A tryptophan sits at the start of a β-strand in our target, an actinomycete protein classed among the sortases and related acyltransferases. That strand and a neighbouring helix form the site for a 71-residue minibinder. All structures and outcomes here are computed rather than measured, with each effect taken from a comparison of predicted interface scores.

Target sequence: MYVHPDARGRGIARALLEALIDSTEAAGIWTIQSGVFPENTASLALHRGLGFREIGLRERIGRHRGTWRDVVLIERRSRTVGRDA

Starting binder: DFFFMIILSSDSPGVNARELLPFLDRIEEALKDFSPETQRSFRSQKKRMEKKIREAEKNGTPVSSLAFELD

Folding the sequences together gives this model.
Amino acid sequence: MYVHPDARGRGIARALLEALIDSTEAAGIWTIQSGVFPENTASLALHRGLGFREIGLRERIGRHRGTWRDVVLIERRSRTVGRDA
Amino acid sequence: DFFFMIILSSDSPGVNARELLPFLDRIEEALKDFSPETQRSFRSQKKRMEKKIREAEKNGTPVSSLAFELD
Repeated sequence: MYVHPDARGRGIARALLEALIDSTEAAGIWTIQSGVFPENTASLALHRGLGFREIGLRERIGRHRGTWRDVVLIERRSRTVGRDA
Repeated sequence: DFFFMIILSSDSPGVNARELLPFLDRIEEALKDFSPETQRSFRSQKKRMEKKIREAEKNGTPVSSLAFELD
């Protein structure tokens, strides 16, 4: 059985990410970078499905609630904005 | 649980930073069924991001980053 967030949460996250992509492209922005905790596999899968790729693991880069946390750096390069080459 | 940061790569002089404002409104609308604490937290973050966007527009500079967090 799955342990993912409820379906409403995932639907909201997808909608927000799609809106971000649309808004950044409308603004002429060609790259989005973000960080996701490695254990959040649902978020990683969602981002991958929308064209983000994993750049790398940043070990213990953040302190969150007293604990050092790894963060996966992910990035999306627009295929429509910034295409001069 | 959800961290969101935009790192912007733009060389356009007169960046259309106001194009980001509808995105912030979409986030707020999507959160209307969340707890009052979550909505209040985002509203505070939204005000900071809106200020950053308006200052960038006034100065003709790109928005270098926006960030917010939802638990």

Each design mutates the working design, meaning the best binder so far. Target residues are labelled as such, and all others belong to the binder.

## Design 1: Along the first strand

We begin with Met5→Phe, Ile6→Met and Leu8→Ala. Met5 grazes target Gln33 and Ser34, Ile6 meets target Leu20, and Leu8 meets target Ile29. The combination is predicted to be neutral and is not kept. The replacements reach much the same partners, which may explain why.

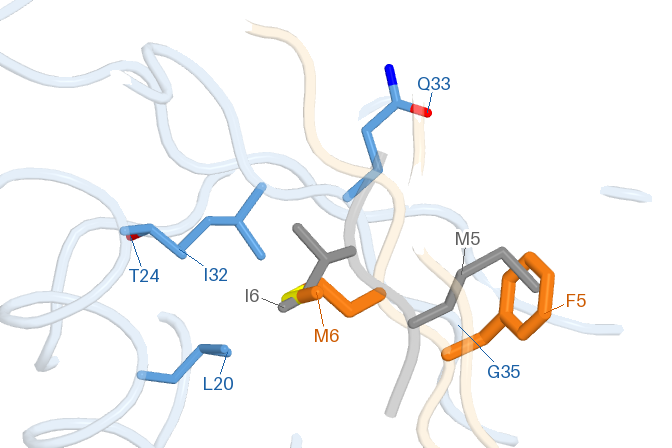
Ile6→Met and Met5→Phe near target Leu20, Gln33 and Gly35, with old side chains gray, new ones orange and target residues blue. Only one of the repeated predictions is pictured each time, with dashes for its possible hydrogen bonds; the text counts only contacts that most of the models share.

## Design 2: Positions 4 and 9

Phe4→Met replaces a ring that skims target Leu17, Leu20 and Ser34, and Ser9→Ile replaces a neighbour of target Trp30. This pair is predicted to strengthen binding and is carried forward. Met4 rests against target Leu17 and His47, while Ile9 and Met5 form backbone hydrogen bonds with target Thr31 and Gly35, respectively. Isoleucine favors strand geometry and may help the two strands pair.

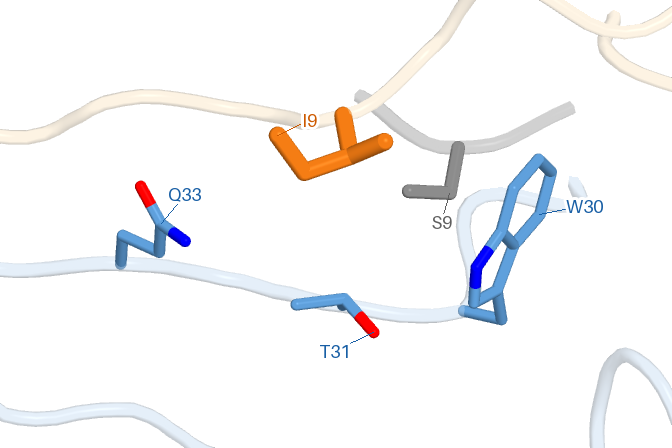
Ser9→Ile beside target Trp30, Thr31 and Gln33.

## Design 3: Helix and loop

Leu20→Ser alters a first-helix residue touching target Ser23, Thr24, Ala27 and Ile29. Phe34→Leu alters a loop contact with target Ile12. The result is a large predicted loss, and the binder can no longer be placed reliably. Reduced hydrophobic surface is a plausible cause.

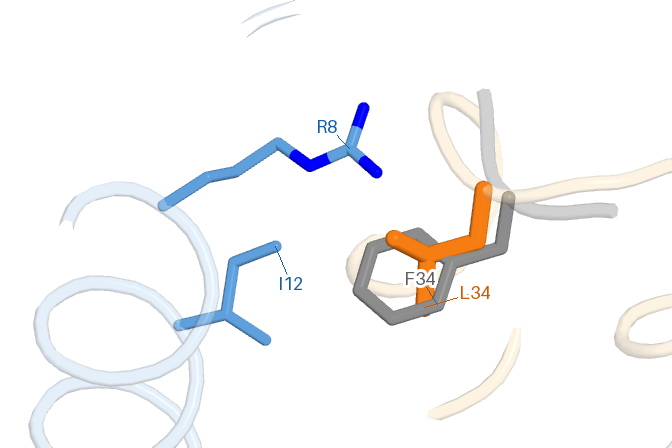
Phe34→Leu near target Arg8 and Ile12, with the variant superimposed on the earlier pose.

## Design 4: Positions 3, 5 and 23

Next come Phe3→Leu, Met5→Tyr and Phe23→Tyr. Phe3 touches target Phe37 and His64, Met5 bonds to target Ser34 and Gly35, and Phe23, in the first helix, covers target Ala19, Leu20 and Ser23. The design is inferior by the score. The pose shifts, with Tyr5 facing target Leu17 and Leu20 and Met4 taking over the backbone bonds. The strand seems to slip into a less favorable register.

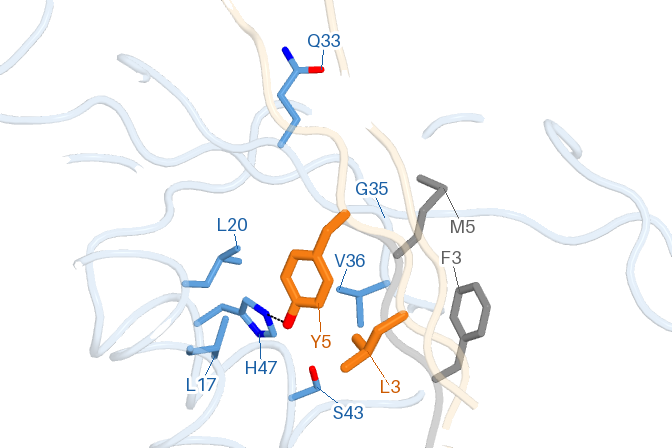
Met5→Tyr and Phe3→Leu among target Leu17, Leu20, Val36 and His47.

## Design 5: Both ends of the strand

Asp1→Asn changes a residue salt-bridged to target Arg65, Phe3→Leu one touching target Phe37 and His64, and Ile9→Val one paired with target Thr31. Together they are predicted to weaken binding. All three replacements make only glancing contact, suggesting that the strand loosens at both ends.

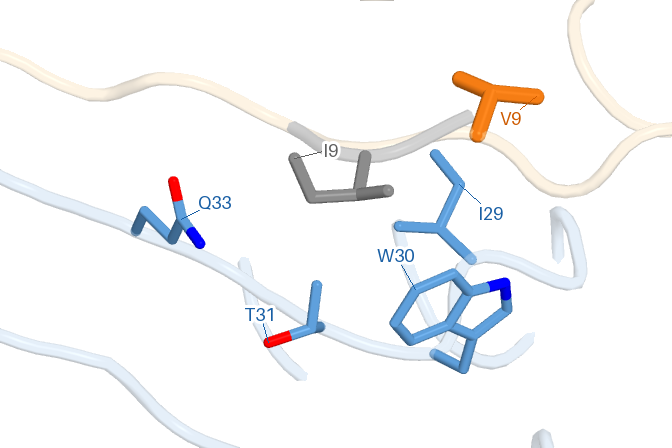
Ile9→Val near target Ile29, Trp30 and Thr31.

## Design 6: The first helix

Here the mutations are Asn16→Gly, Glu19→Met and Phe23→Trp. Asn16 shares a backbone bond with target Ala27, Glu19 touches target Ala26 and Ala27, and Phe23 lies against the target helix. The set is predicted to be deleterious. Gly16 loses the bond, and Trp23 bonds to the backbone of target Leu16 but leaves target Ala19 and Ser23. Either change could contribute.

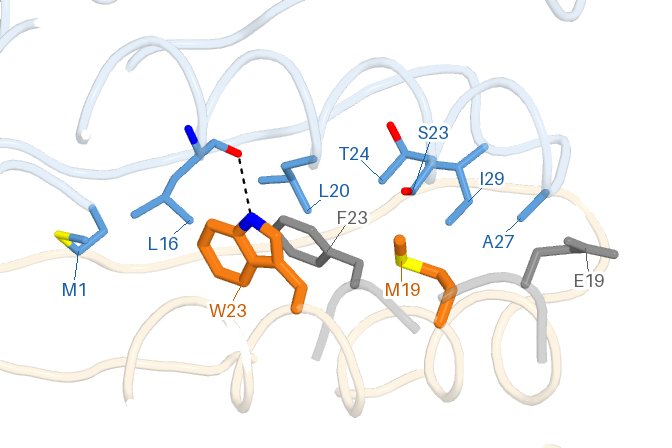
Phe23→Trp and Glu19→Met facing target Leu16, Leu20, Ser23 and Thr24.

## Design 7: Changes in charge

Met5→Asp changes the partner of target Ser34 and Gly35, and Glu19→Phe the neighbour of target Ala26 and Ala27. Glu55→Arg affects a second-helix position with no lasting target contact. The trio is predicted to boost binding and enters the working design.

In a shifted pose, Phe19 spreads over target Leu20, Ser23, Thr24 and Ile29, a largely nonpolar patch that probably suits a ring better than a carboxylate. Asp5 keeps the backbone bonds, and Ile6 now reaches target Ile32. No mutation can be credited alone.

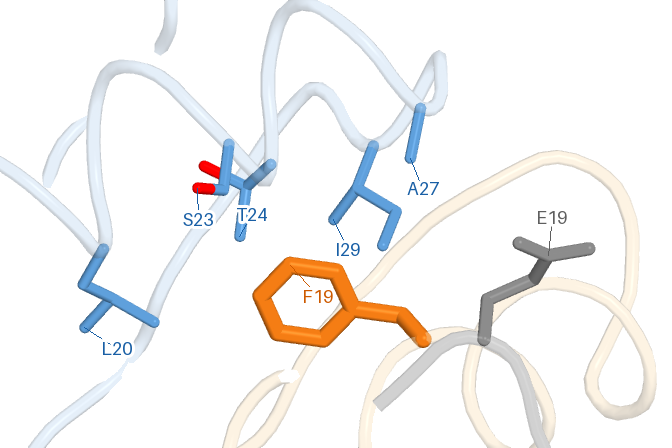
Glu19→Phe near target Leu20, Ser23, Thr24 and Ile29, with the old binder superimposed on the new pose.

## Design 8: Positions 8, 23 and 26

Consider Leu8→Trp, Phe23→Tyr and Arg26→Lys. Leu8 touches target Ile29 and Ile32, Phe23 touches target Ala19 and Leu20, and Arg26 hydrogen-bonds to target Ser23. Binding is predicted to diminish sharply. The pose moves, Lys26 loses the bond, and both Trp8 and Ile6 miss target Ile32. The bulkier rings may prevent a close fit.

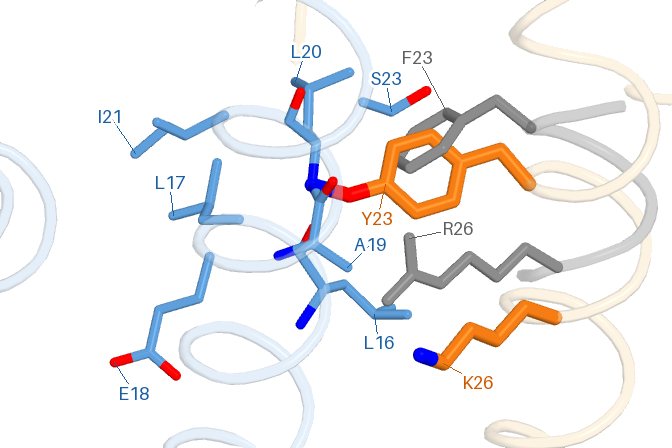
Phe23→Tyr and Arg26→Lys along target Leu16, Ala19, Leu20 and Ser23.

## Design 9: Positions 23 and 33

Phe23→Trp enlarges the ring over target Ala19 and Leu20, while Asp33→Asn changes a helix residue without a regular target partner. A large predicted loss follows. Trp23 again bonds to the backbone of target Leu16, but Phe2, Ile6 and Phe19 lose hydrophobic contacts. Since position 33 stays off the interface, tryptophan is the likelier cause.

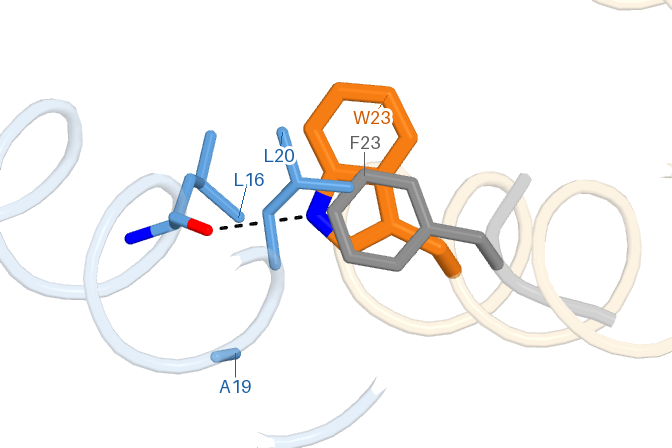
Phe23→Trp beside target Leu16, Ala19 and Leu20.

## Design 10: Strand, loop and helix

This design combines Asp5→Phe, Asp11→Asn and Leu31→His. Asp5 pairs with the target strand, Asp11 touches target Trp30, and Leu31 brushes target Ile12. It is far inferior by the score, and no dependable pose emerges. Phe5 was tolerated in the different setting of Design 1, so the cause remains unclear.

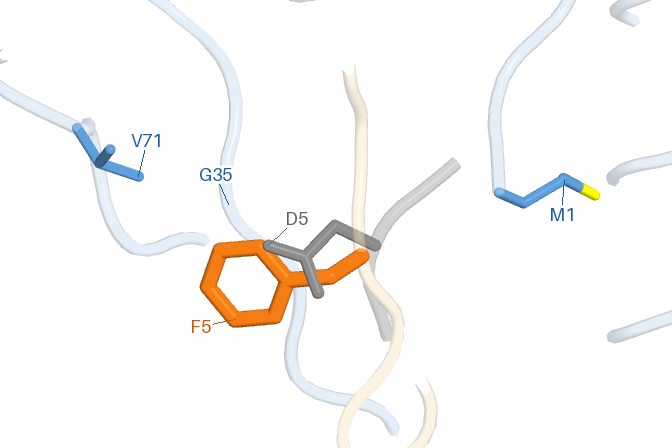
Asp5→Phe near target Met1, Gly35 and Val71.

## Design 11: Side-chain length

Asp5→Glu lengthens the residue bonded to target Ser34 and Gly35, and Ile9→Val shortens the one against target Trp30, Thr31 and Gln33. They are predicted to weaken binding greatly. Glu5 loses the bond to target Gly35, and Val9 no longer reaches target Gln33. Strand pairing appears sensitive even to conservative mutations.

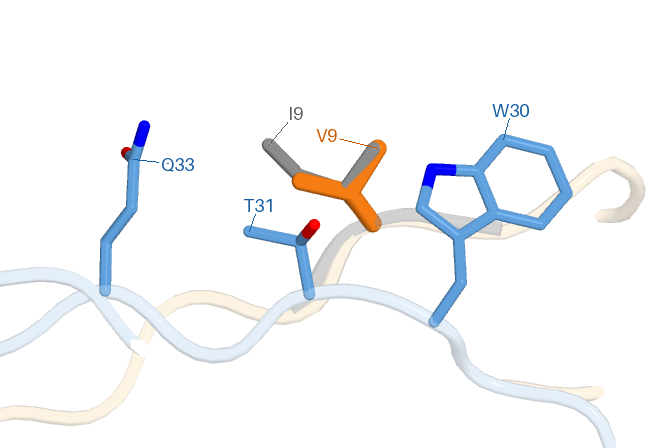
Ile9→Val alongside target Trp30, Thr31 and Gln33.

## Design 12: Positions 23, 33 and 34

Phe23→Tyr, Asp33→Asn and Phe34→Leu now come together. Phe23 meets target Ala19 and Leu20, Asp33 has no stable target partner, and Phe34 meets target Arg8 and Ile12. The combination is predicted to be strongly deleterious. Tyr23 gains a bond to the backbone of target Leu16, but Leu34 loses target Arg8 and Ile6 loses target Ile32. The added bond apparently cannot repay the lost packing.

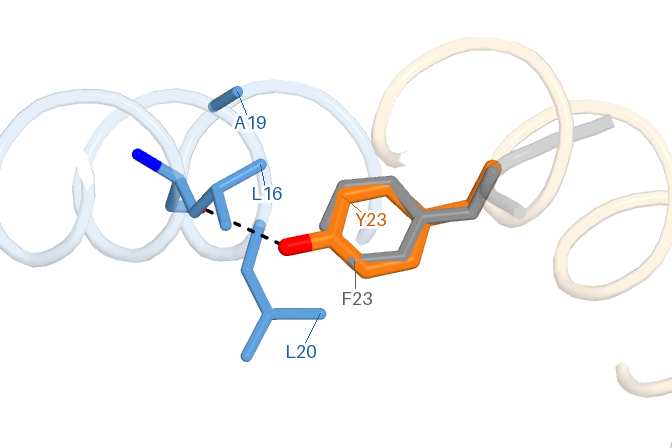
Phe23→Tyr beside target Leu16, Ala19 and Leu20.

## Design 13: Positions 16 and 34

Asn16→Gly removes a side chain from a residue now only grazing target Ile29, and Phe34→Tyr adds a hydroxyl to the ring against target Arg8 and Ile12. Predicted binding is essentially unchanged, so the working design stays. Tyr34 keeps both partners, suggesting that either ring serves.

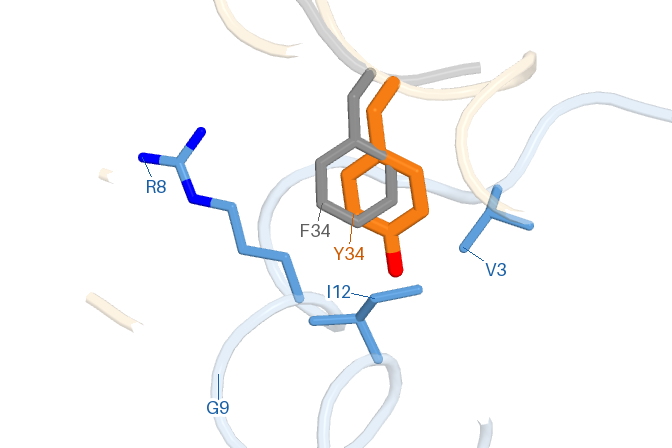
Phe34→Tyr near target Arg8, Gly9 and Ile12.

## Design 14: Position 7

Ile7→Thr changes a residue whose backbone pairs with target Gln33. This single mutation is predicted to be beneficial and is kept. The contacts are unchanged and do not explain the gain, though threonine retains β-branching and may better suit a polar neighbour.

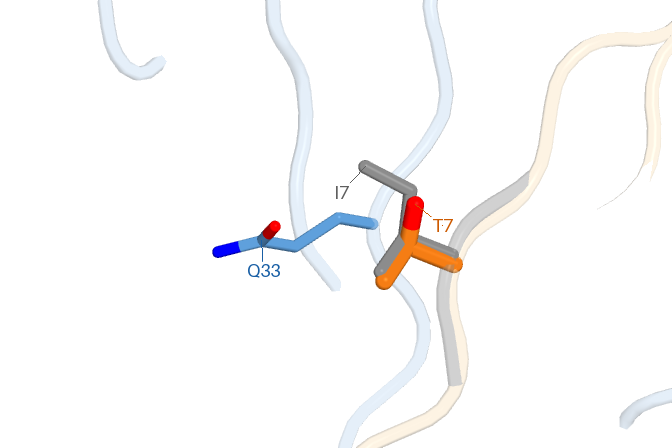
Ile7→Thr opposite target Gln33.

## Design 15: Positions 15, 30 and 34

Val15→Lys and Ala30→Ile alter helix residues touching target Ile29 and Leu16, respectively, and Phe34→Tyr revisits the contact with target Arg8 and Ile12. The result is a predicted gain, and all three are retained. Ile30 contacts target Leu16, now joined by Met4 and Phe68, while Arg26 gains a salt bridge to target Asp22. Fuller burial of that leucine may be the reason.

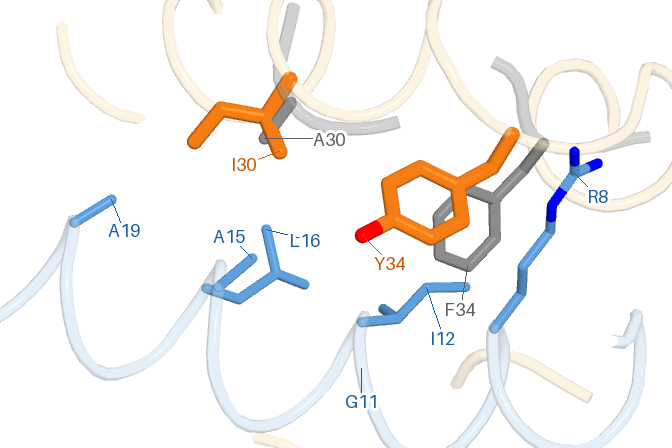
Phe34→Tyr and Ala30→Ile near target Arg8, Ile12 and Leu16, with the old binder superimposed on the new pose.

## Design 16: Positions 2, 9 and 19

Phe2→Leu, beside target Ala13 and Leu16, accompanies two reversions, Ile9→Ser and Phe19→Glu. Ile9 lies against target Thr31 and Gln33, and Phe19 covers the patch between target Leu20 and Ile29. The set is predicted to diminish binding severely. Leu2 keeps its partners, but Ser9 retains only backbone bonds and Glu19 touches only target Ala27, which points toward the reversions.

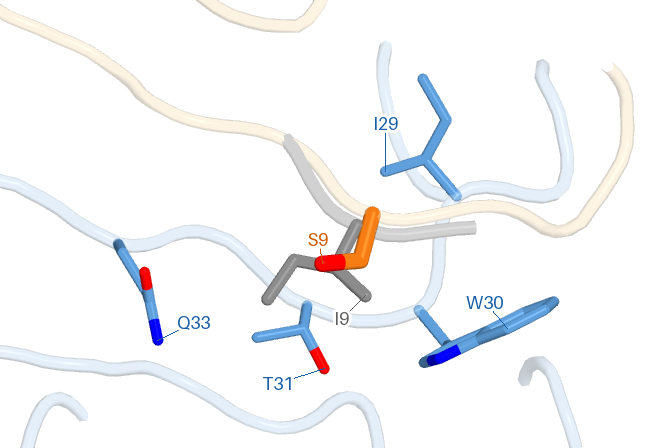
Ile9→Ser near target Trp30, Thr31 and Gln33.

## Design 17: Positions 3 and 22

Phe3→Arg in the strand and Pro22→His in the helix replace residues that currently lack consistent target contact. The design is superior by the score, and both are adopted. Arg3 lies against target Phe37, possibly in a cation–π interaction. His22 stays off the target, though removing proline may steady the helix.

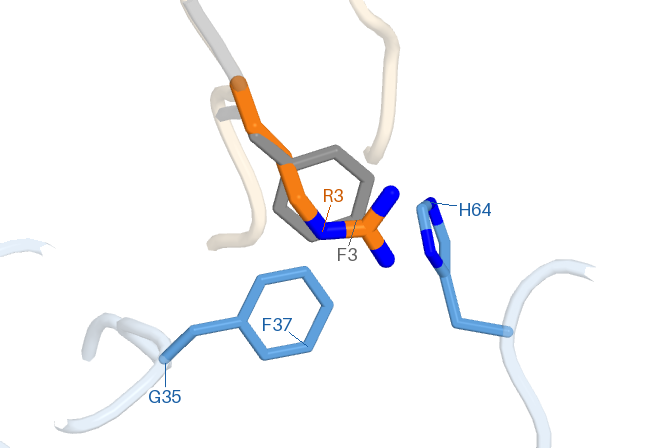
Phe3→Arg near target Gly35, Phe37 and His64.

## What the predictions favor

Design 17 is the best overall, with a large predicted gain over the starting binder.

Final binder: DFRMDITLISDSPGKNARFLLHFLDRIEEILKDYSPETQRSFRSQKKRMEKKIRRAEKNGTPVSSLAFELD

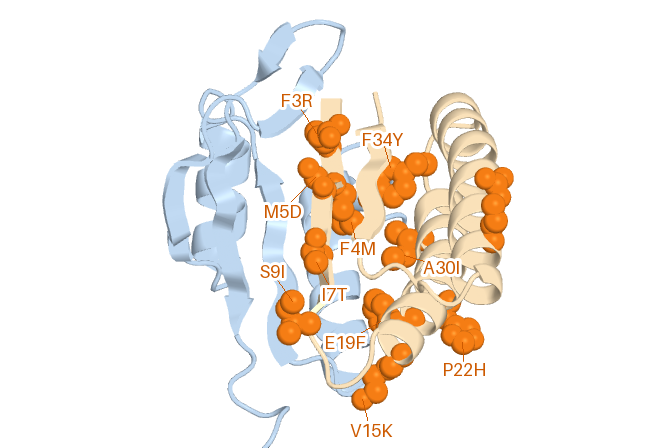
The final complex, with the target pale blue, the binder pale orange and side chains that differ from the start as orange spheres.

The predictions favor a binder strand whose backbone pairs, through positions 5, 7 and 9, with the target strand from Trp30 to Gly35. Threonine is preferred over isoleucine at 7, the only effect isolated by a single mutation. Grouped mutations suggest arginine at 3, aspartate at 5 and isoleucine at 9.

They also favor hydrophobic cover for the target helix. Phe2, Met4, Ile27, Ile30 and Phe68 surround target Leu16, while Ile6, Phe19 and Phe23 surround target Leu20, and phenylalanine or tyrosine at 34 meets target Ile12. Arg26 and Glu69 complement the charges of target Asp22 and Arg65.

The choices to avoid are those seen only in predicted losses, notably tyrosine or tryptophan at binder position 23, valine at 9, serine at 20 and leucine at 34. On this surface, the predictions favor preserving strand pairing and close nonpolar packing over adding a side-chain hydrogen bond.